# Reading the interface between a minibinder and RecX

A tyrosine closes one helix of the target, just ahead of a loop that begins with arginine and glutamate. The target is the regulatory protein RecX from a Cytophagia bacterium, possibly a single domain of it, and the binder is a 94-residue miniprotein.

Target sequence: MSDNQEAVNKAIEVSVKFCSYRERSEKEVIQKLSDKEFSKEIITSTLRKMKDLNFVNNLRFAKSFSRGKNRGNRWGKIKIRYELVGKGLNDEEITIGLDSIDSKMYQDSLKKNIEIFRKKNKNDNKNKLIGHLARKGFEMNLILNYI

Starting binder: GEEEEEERDDDDDDEDDDDASEDQRETRREQRKEYLERNKEIIDELEEYLKTSDHHGDKKIEFEIIKVIKERMRAIRRDFDDYDDDDDDDDDDD

Backbone model:
């Protein structure tokens, strides 16, 4: 086995372990391998293999991240998009991920944010509510329709 | 104030919401289960592909990769059942 192939096999082992905890973006895998000081040639070859094996898939990551953050953290799409940019996804991947959030569930998550805020803040401060929902990443026109 | 409720209003408020924390943990647990099932599907597809094709050159290396993947999948399944510590790994990667 050549030294180059041995290095690729080692990088694959590192990458499979890294992906074993959760979905990872391509950028996350590249950064992990870079941190382990693999050469750019080895990183490129390893990433291609991981994608061929379907262990890394940016579209799948975008969908999982988008639905998970909306459902679990009740984030709006503006915040989710910002975070996906940081994960190294391109605009098409991000748009597909955001579009995977069911429209009704998205509206319900906004309503849930409002309900929780109002239970905690009985004084009904409209400006603080708007600010809170904007920080959660909801579009302003949508926020104004529900308050 | 010492707890700085106003600081929480300036920060990402969803981090301190007890209901949000429980929803986050449940969502992460469900996502990890779905991910683990998908990885099992990936392994099954790779094994079927290898069984039905004779024109892959270096089958030895591909069998070694599958062996590594299977051992990691077993380890993930054991860790996932015992701990949900992936919450710390899934912190902000801004």
């Amino acid at each position: 086995m050549s030294d180059n192939q041995e290095a690729v096999n080692k990088a694959i082992e590192v990458s499979v372990k890294f992906c074993s905890y959760r979905e990872r973006s391509e950028k996350e895998v590249i950064q992990k391998l870079s941190d382990k000081e693999f050469s750019k040639e080895i990183i490129t070859s390893t990433l291609r293999k991981m994608k061929d094996l379907n262990f890394v898939n940016n579209l799948r990551f975008a969908k999982s991240f988008s639905r998970g953050k909306n459902r679990g953290n009740r984030w709006g799409k503006i915040k989710i998009r910002y975070e996906l940019v940081g994960k190294g996804l391109n605009d098409e991947e991000i748009t597909i991920g955001l579009d995977s959030i069911d429209s009704k569930m998205y509206q319900d998550s906004l309503k849930k944010n409002i309900e929780i805020f109002r239970k905690k803040n009985k004084n009904d401060n409209k400006n603080k509510l708007i600010g809170h929902l904007a920080r959660k990443g909801f579009e302003m026109n949508l926020i104004l329709n529900y308050i | 104030g010492e707890e700085e409720e106003e600081e929480r209003d300036d920060d990402d408020d969803d981090e301190d919401d007890d209901d949000a924390s429980e929803d986050q943990r449940e969502t992460r647990r469900e996502q990890r289960k779905e991910y683990l099932e998908r990885n099992k599907e990936i392994i099954d597809e790779l094994e079927e592909y290898l069984k039905t094709s004779d024109h892959h050159g270096d089958k030895k290396i591909e069998f070694e990769i599958i062996k590594v993947i299977k051992e990691r999948m077993r380890a993930i399944r054991r860790d996932f059942d015992d701990y949900d510590d992936d919450d710390d790994d899934d912190d902000d990667d801004d």

All structures and outcomes here were predicted by computation, and none was measured in an assay. Each variant was built on the best design so far, the parent, and compared with it.

## Around the target's S20 and Y21

The first variant carried Y35Q in binder helix 2. The starting design had no reliable pose, so the tyrosine had no assignable contacts. When Y35Q was modeled, the complex was greatly stabilized, and this variant became the parent. Q35 hydrogen-bonded to the backbone of target C19 and E23 and lay against S20, Y21 and R22. A slim amide can probably reach backbone groups at this helix end that a bulky ring cannot.

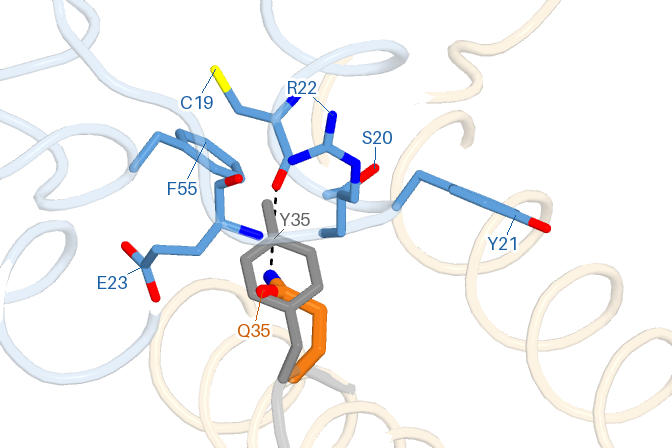
Y35Q beside target C19, S20, Y21, R22 and E23, with the old side chain gray, the new one orange and target residues blue. The close-ups each come from a single predicted structure, whose polar contacts are dashed; only those that persist from model to model count as bonds in the text.

Next came T27H, E30W and Q31H together. T27 had rested on target G68, E30 had grazed R71, and Q31 had hydrogen-bonded to the backbone of S64. Following these substitutions, the predicted complex was far less stable. The binder shifted, and H27 gained a backbone hydrogen bond to target G68, but H31 lost the one to S64 and W30 only brushed the surface. The rings may have crowded this stretch, though no single substitution could be blamed.

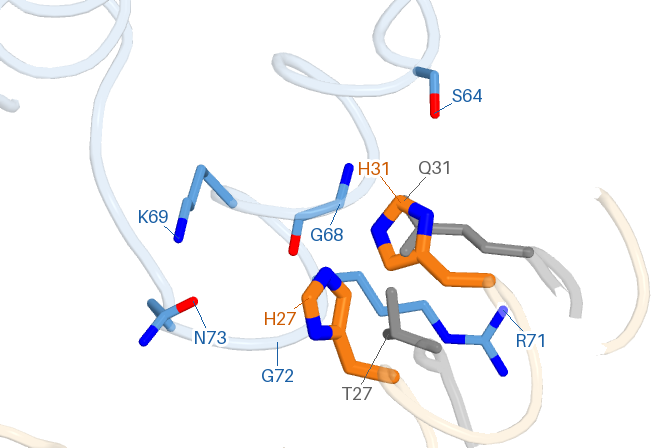
T27H and Q31H near target S64, G68, R71 and G72.

N39D altered a binder asparagine that touched target S20 and hydrogen-bonded to its backbone. Honestly, the mutant looked like a large step backward in the model. No reliable pose remained. Aspartate has nearly the same shape but is charged and lacks the amide hydrogens, so a neutral hydrogen-bond donor was probably needed here.

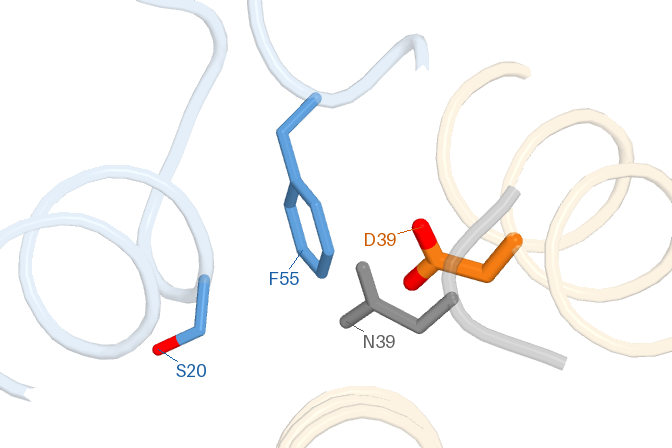
N39D with target S20 and F55.

D88Y replaced a binder loop residue that skimmed target R22 and R24. The prediction was that binding would be essentially untouched, and the parent was kept. In a shifted pose, Y88 lay against target Y21, and the backbone of binder E15 hydrogen-bonded to K120. New contacts from flexible loops apparently added little.

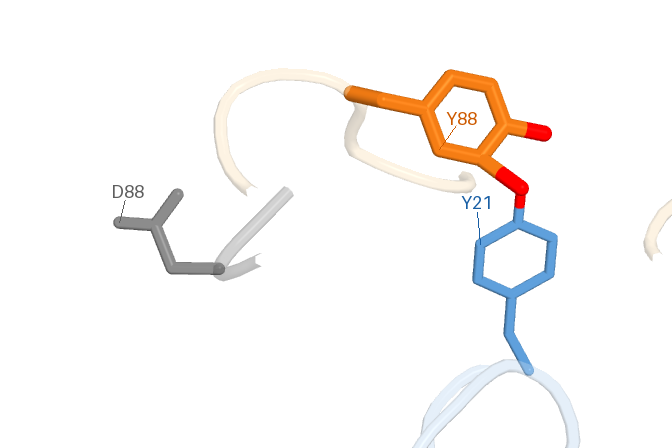
D88Y near target Y21, with the old binder laid onto the new pose.

## The target's F55 and its neighbors

I42L changed a helix 2 residue that sat against target F55. When it was modeled, the complex was destabilized. L42 still touched F55, but the binder moved: its I69 met target V16, its D91 backbone bonded to K17, and its D79 lost a hydrogen bond to Y21. Both side chains are nonpolar, so isoleucine's branching may have seated the helix better.

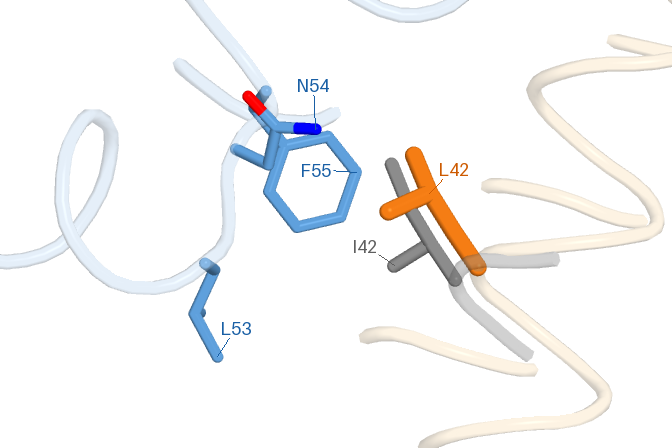
I42L beside target L53, N54 and F55.

I42N put an amide at that same contact with target F55. Following this substitution, the computed complex was much less stable. N42 stayed against the ring and binder I69 again reached V16, but I61, I65 and R72 lost their contacts with target I12, F55 and Y21, respectively. Together, the two variants suggested that both shape and nonpolar character mattered at position 42.

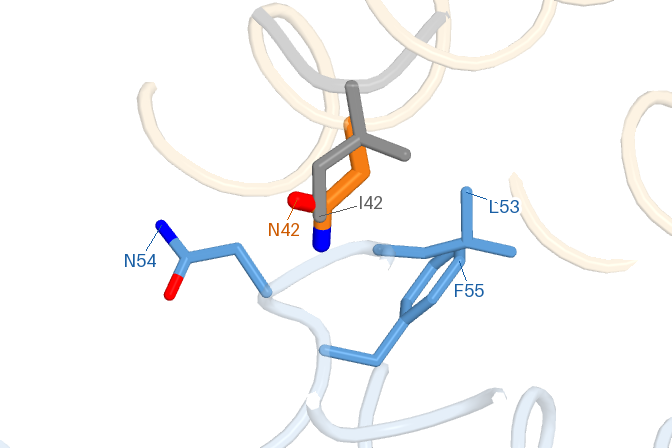
I42N beside target L53, N54 and F55.

Another variant combined E6F, I61L and I65Y. Loop residue E6 had barely reached target R135, while in helix 3, I61 had touched target N9 and I12, and I65 had covered I12, V16 and F55. This mutant looked like a major step backward in the prediction. The pose moved, F6 and L61 held no steady contact, and Y65 touched target I12 and K49 but left V16 and F55. Disturbed helix 3 packing was a plausible cause, although the substitutions were not separated.

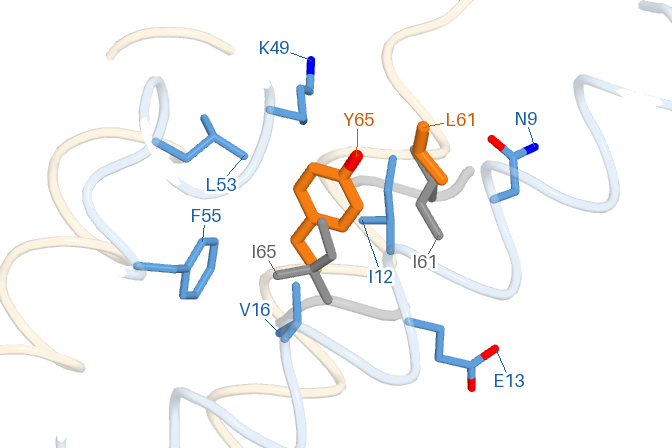
I65Y and I61L near target N9, I12, V16, K49 and F55.

E5Y, E15Q and E30P were then tried together. Binder E5 had no steady partner, and E15 and E30 had only grazed target K120 and R71. Modeling indicated that binding would be severely compromised. None of the new residues held a contact, and binder Q24, T27 and I76 came away from target G72, G68 and Y21. Proline may have distorted helix 2, but it was not tested alone.

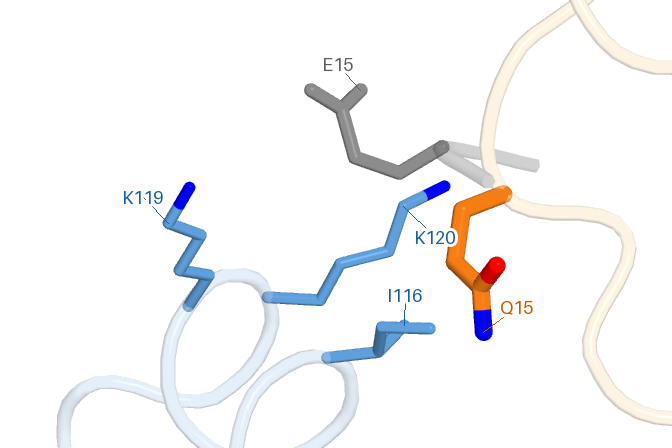
E15Q near target I116, K119 and K120.

I65K returned to the binder isoleucine that covered target I12, V16 and F55. When it was modeled, the complex was destabilized. K65 lay against target L53 instead, and binder I61 lost its hold on N9 and I12. Like tyrosine, lysine is longer than isoleucine and has a polar tip, which probably suited this greasy patch poorly.

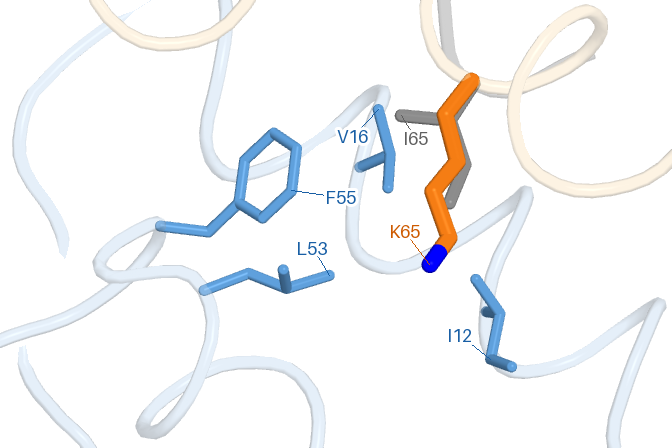
I65K among target I12, V16, L53 and F55.

## The rim and the binder's loops

E30Y changed only the glutamate that skimmed target R71. Following this substitution, the predicted complex was less stable. Y30 found no steady partner, and in the shifted pose binder D17 formed a salt bridge with target K136 while D79 lost its bond to Y21. Every variant that replaced E30 fared worse, perhaps because an acid suited the nearby arginine, though so faint a contact did not fully explain it.

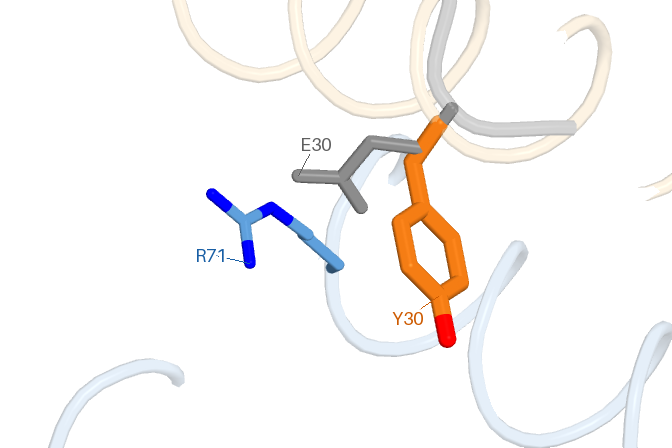
E30Y near target R71.

E5L, D11S and D93E altered binder residues with no steady target contacts. In the model this mutant looked like a wash, and it was not carried forward. The new side chains also stayed free, which probably explained the result, even though the pose shifted and binder D23, Q24 and T27 gained contacts around target G72 and N73.

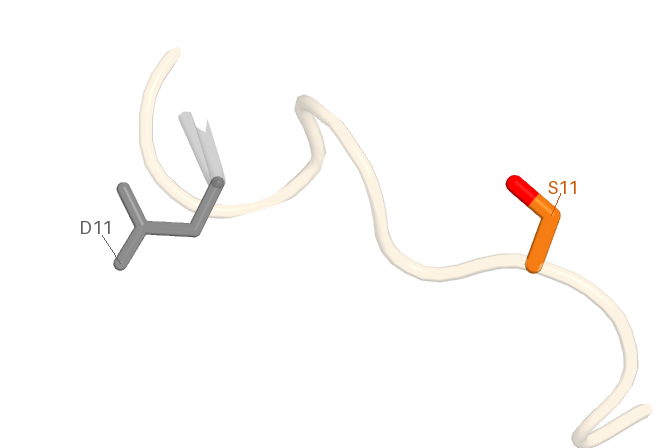
D11S with the old binder laid onto the new pose and no target residue close enough to draw.

## Along binder helices 2 and 3, and beyond

The next variant joined E5D, R38L and V68I. E5 had no steady contact. Binder R38 had formed a salt bridge with target E23 but also pressed against the like-charged R60, and V68 had touched target V16 and K17. Binding was predicted to be improved, and this variant became the parent, retaining Q35. D5 stayed free, L38 lay against target R60, and I68 extended its contacts to E13, which binder E64 also touched in the adjusted pose. Relief of charge repulsion and fuller packing could each have helped, but neither was isolated.

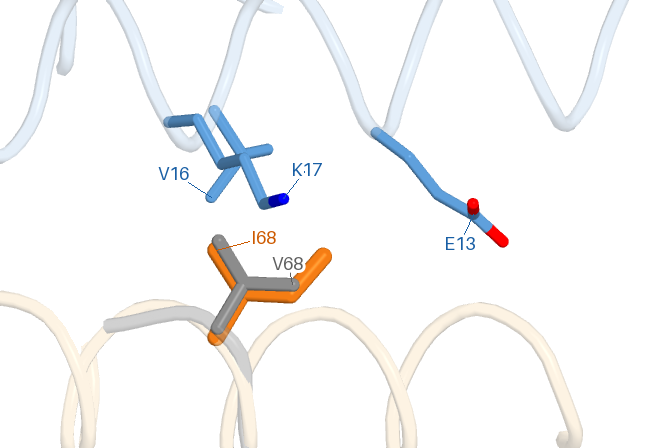
V68I against target E13, V16 and K17.

E26I removed a binder glutamate that lay against target R71 and formed a salt bridge with it. When it was modeled, the stability of the complex was largely unaffected, and the parent stayed. The pose shifted and I26 made no steady contact. The salt bridge seemed dispensable, as is common for charge pairs exposed to water.

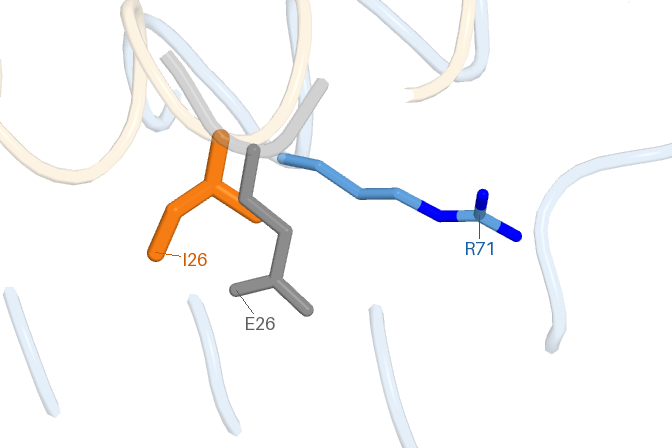
E26I near target R71.

L46F enlarged a helix 2 residue that just reached target L53. Following this substitution, the computed complex was less stable. F46 made firmer contact with L53, but the binder moved, so the ring may have pushed it from a better seat. The contacts alone did not account for the loss.

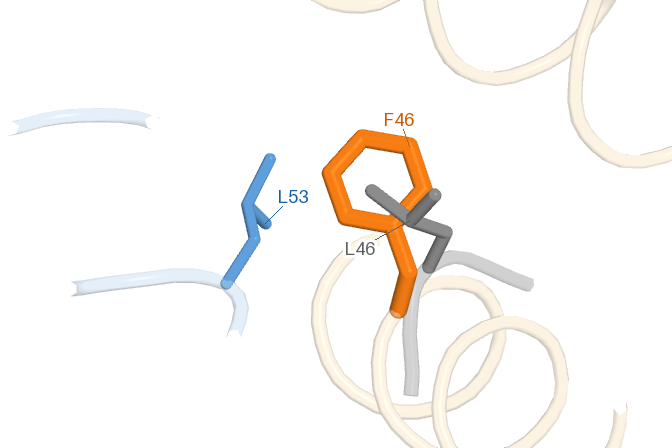
L46F beside target L53.

E2T, D14A and E62L replaced binder acids that grazed target E83, K120 and K49, respectively. Honestly, the modeled mutant looked like a wash, and the parent was kept. The pose shifted and none of the new residues held a contact, suggesting that these marginal touches had contributed little overall.

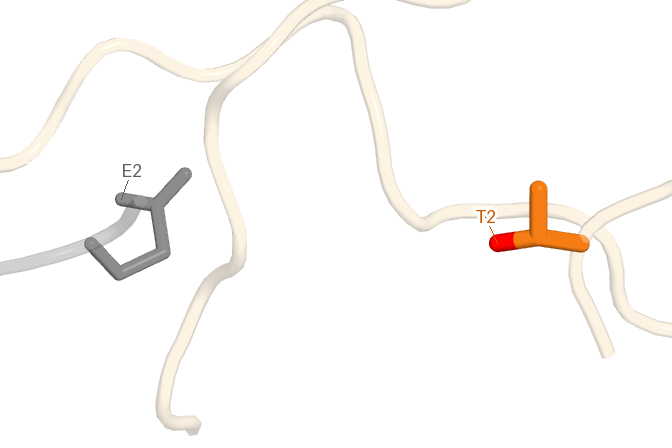
E2T with the old binder laid onto the new pose and no target residue close enough to draw.

## What the site asked of a binder

The best design carried E5D, Y35Q, R38L and V68I. It had a confidently modeled interface and was predicted to bind far better than the start.

Final binder: GEEEDEERDDDDDDEDDDDASEDQRETRREQRKEQLELNKEIIDELEEYLKTSDHHGDKKIEFEIIKIIKERMRAIRRDFDDYDDDDDDDDDDD

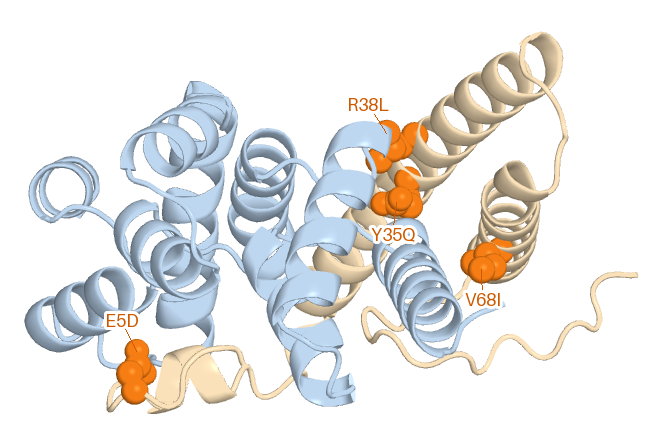
The final complex, with the target pale blue, the binder pale orange and side chains that differ from the start as orange spheres.

The predictions favored neutral amides at binder positions 35 and 39, hydrogen-bonding to the target backbone around C19, S20 and E23. They also favored isoleucine at 42 and 65, against the nonpolar patch of target I12, V16 and F55. Binder I61, I68 and I69 extended that packing, while R72 and I76 covered target Y21. Leucine at 38, beside target R60, was favored together with I68 and D5, though never alone.

The models disfavored tyrosine at binder position 35, aspartate at 39, leucine or asparagine at 42, lysine at 65, and added rings at 30 or 46. They favored keeping E30, whereas the E26 salt bridge was optional and loop changes offered no clear gain on their own. Above all, the predictions favored well-placed backbone hydrogen bonds and closely fitting aliphatic side chains over added bulk.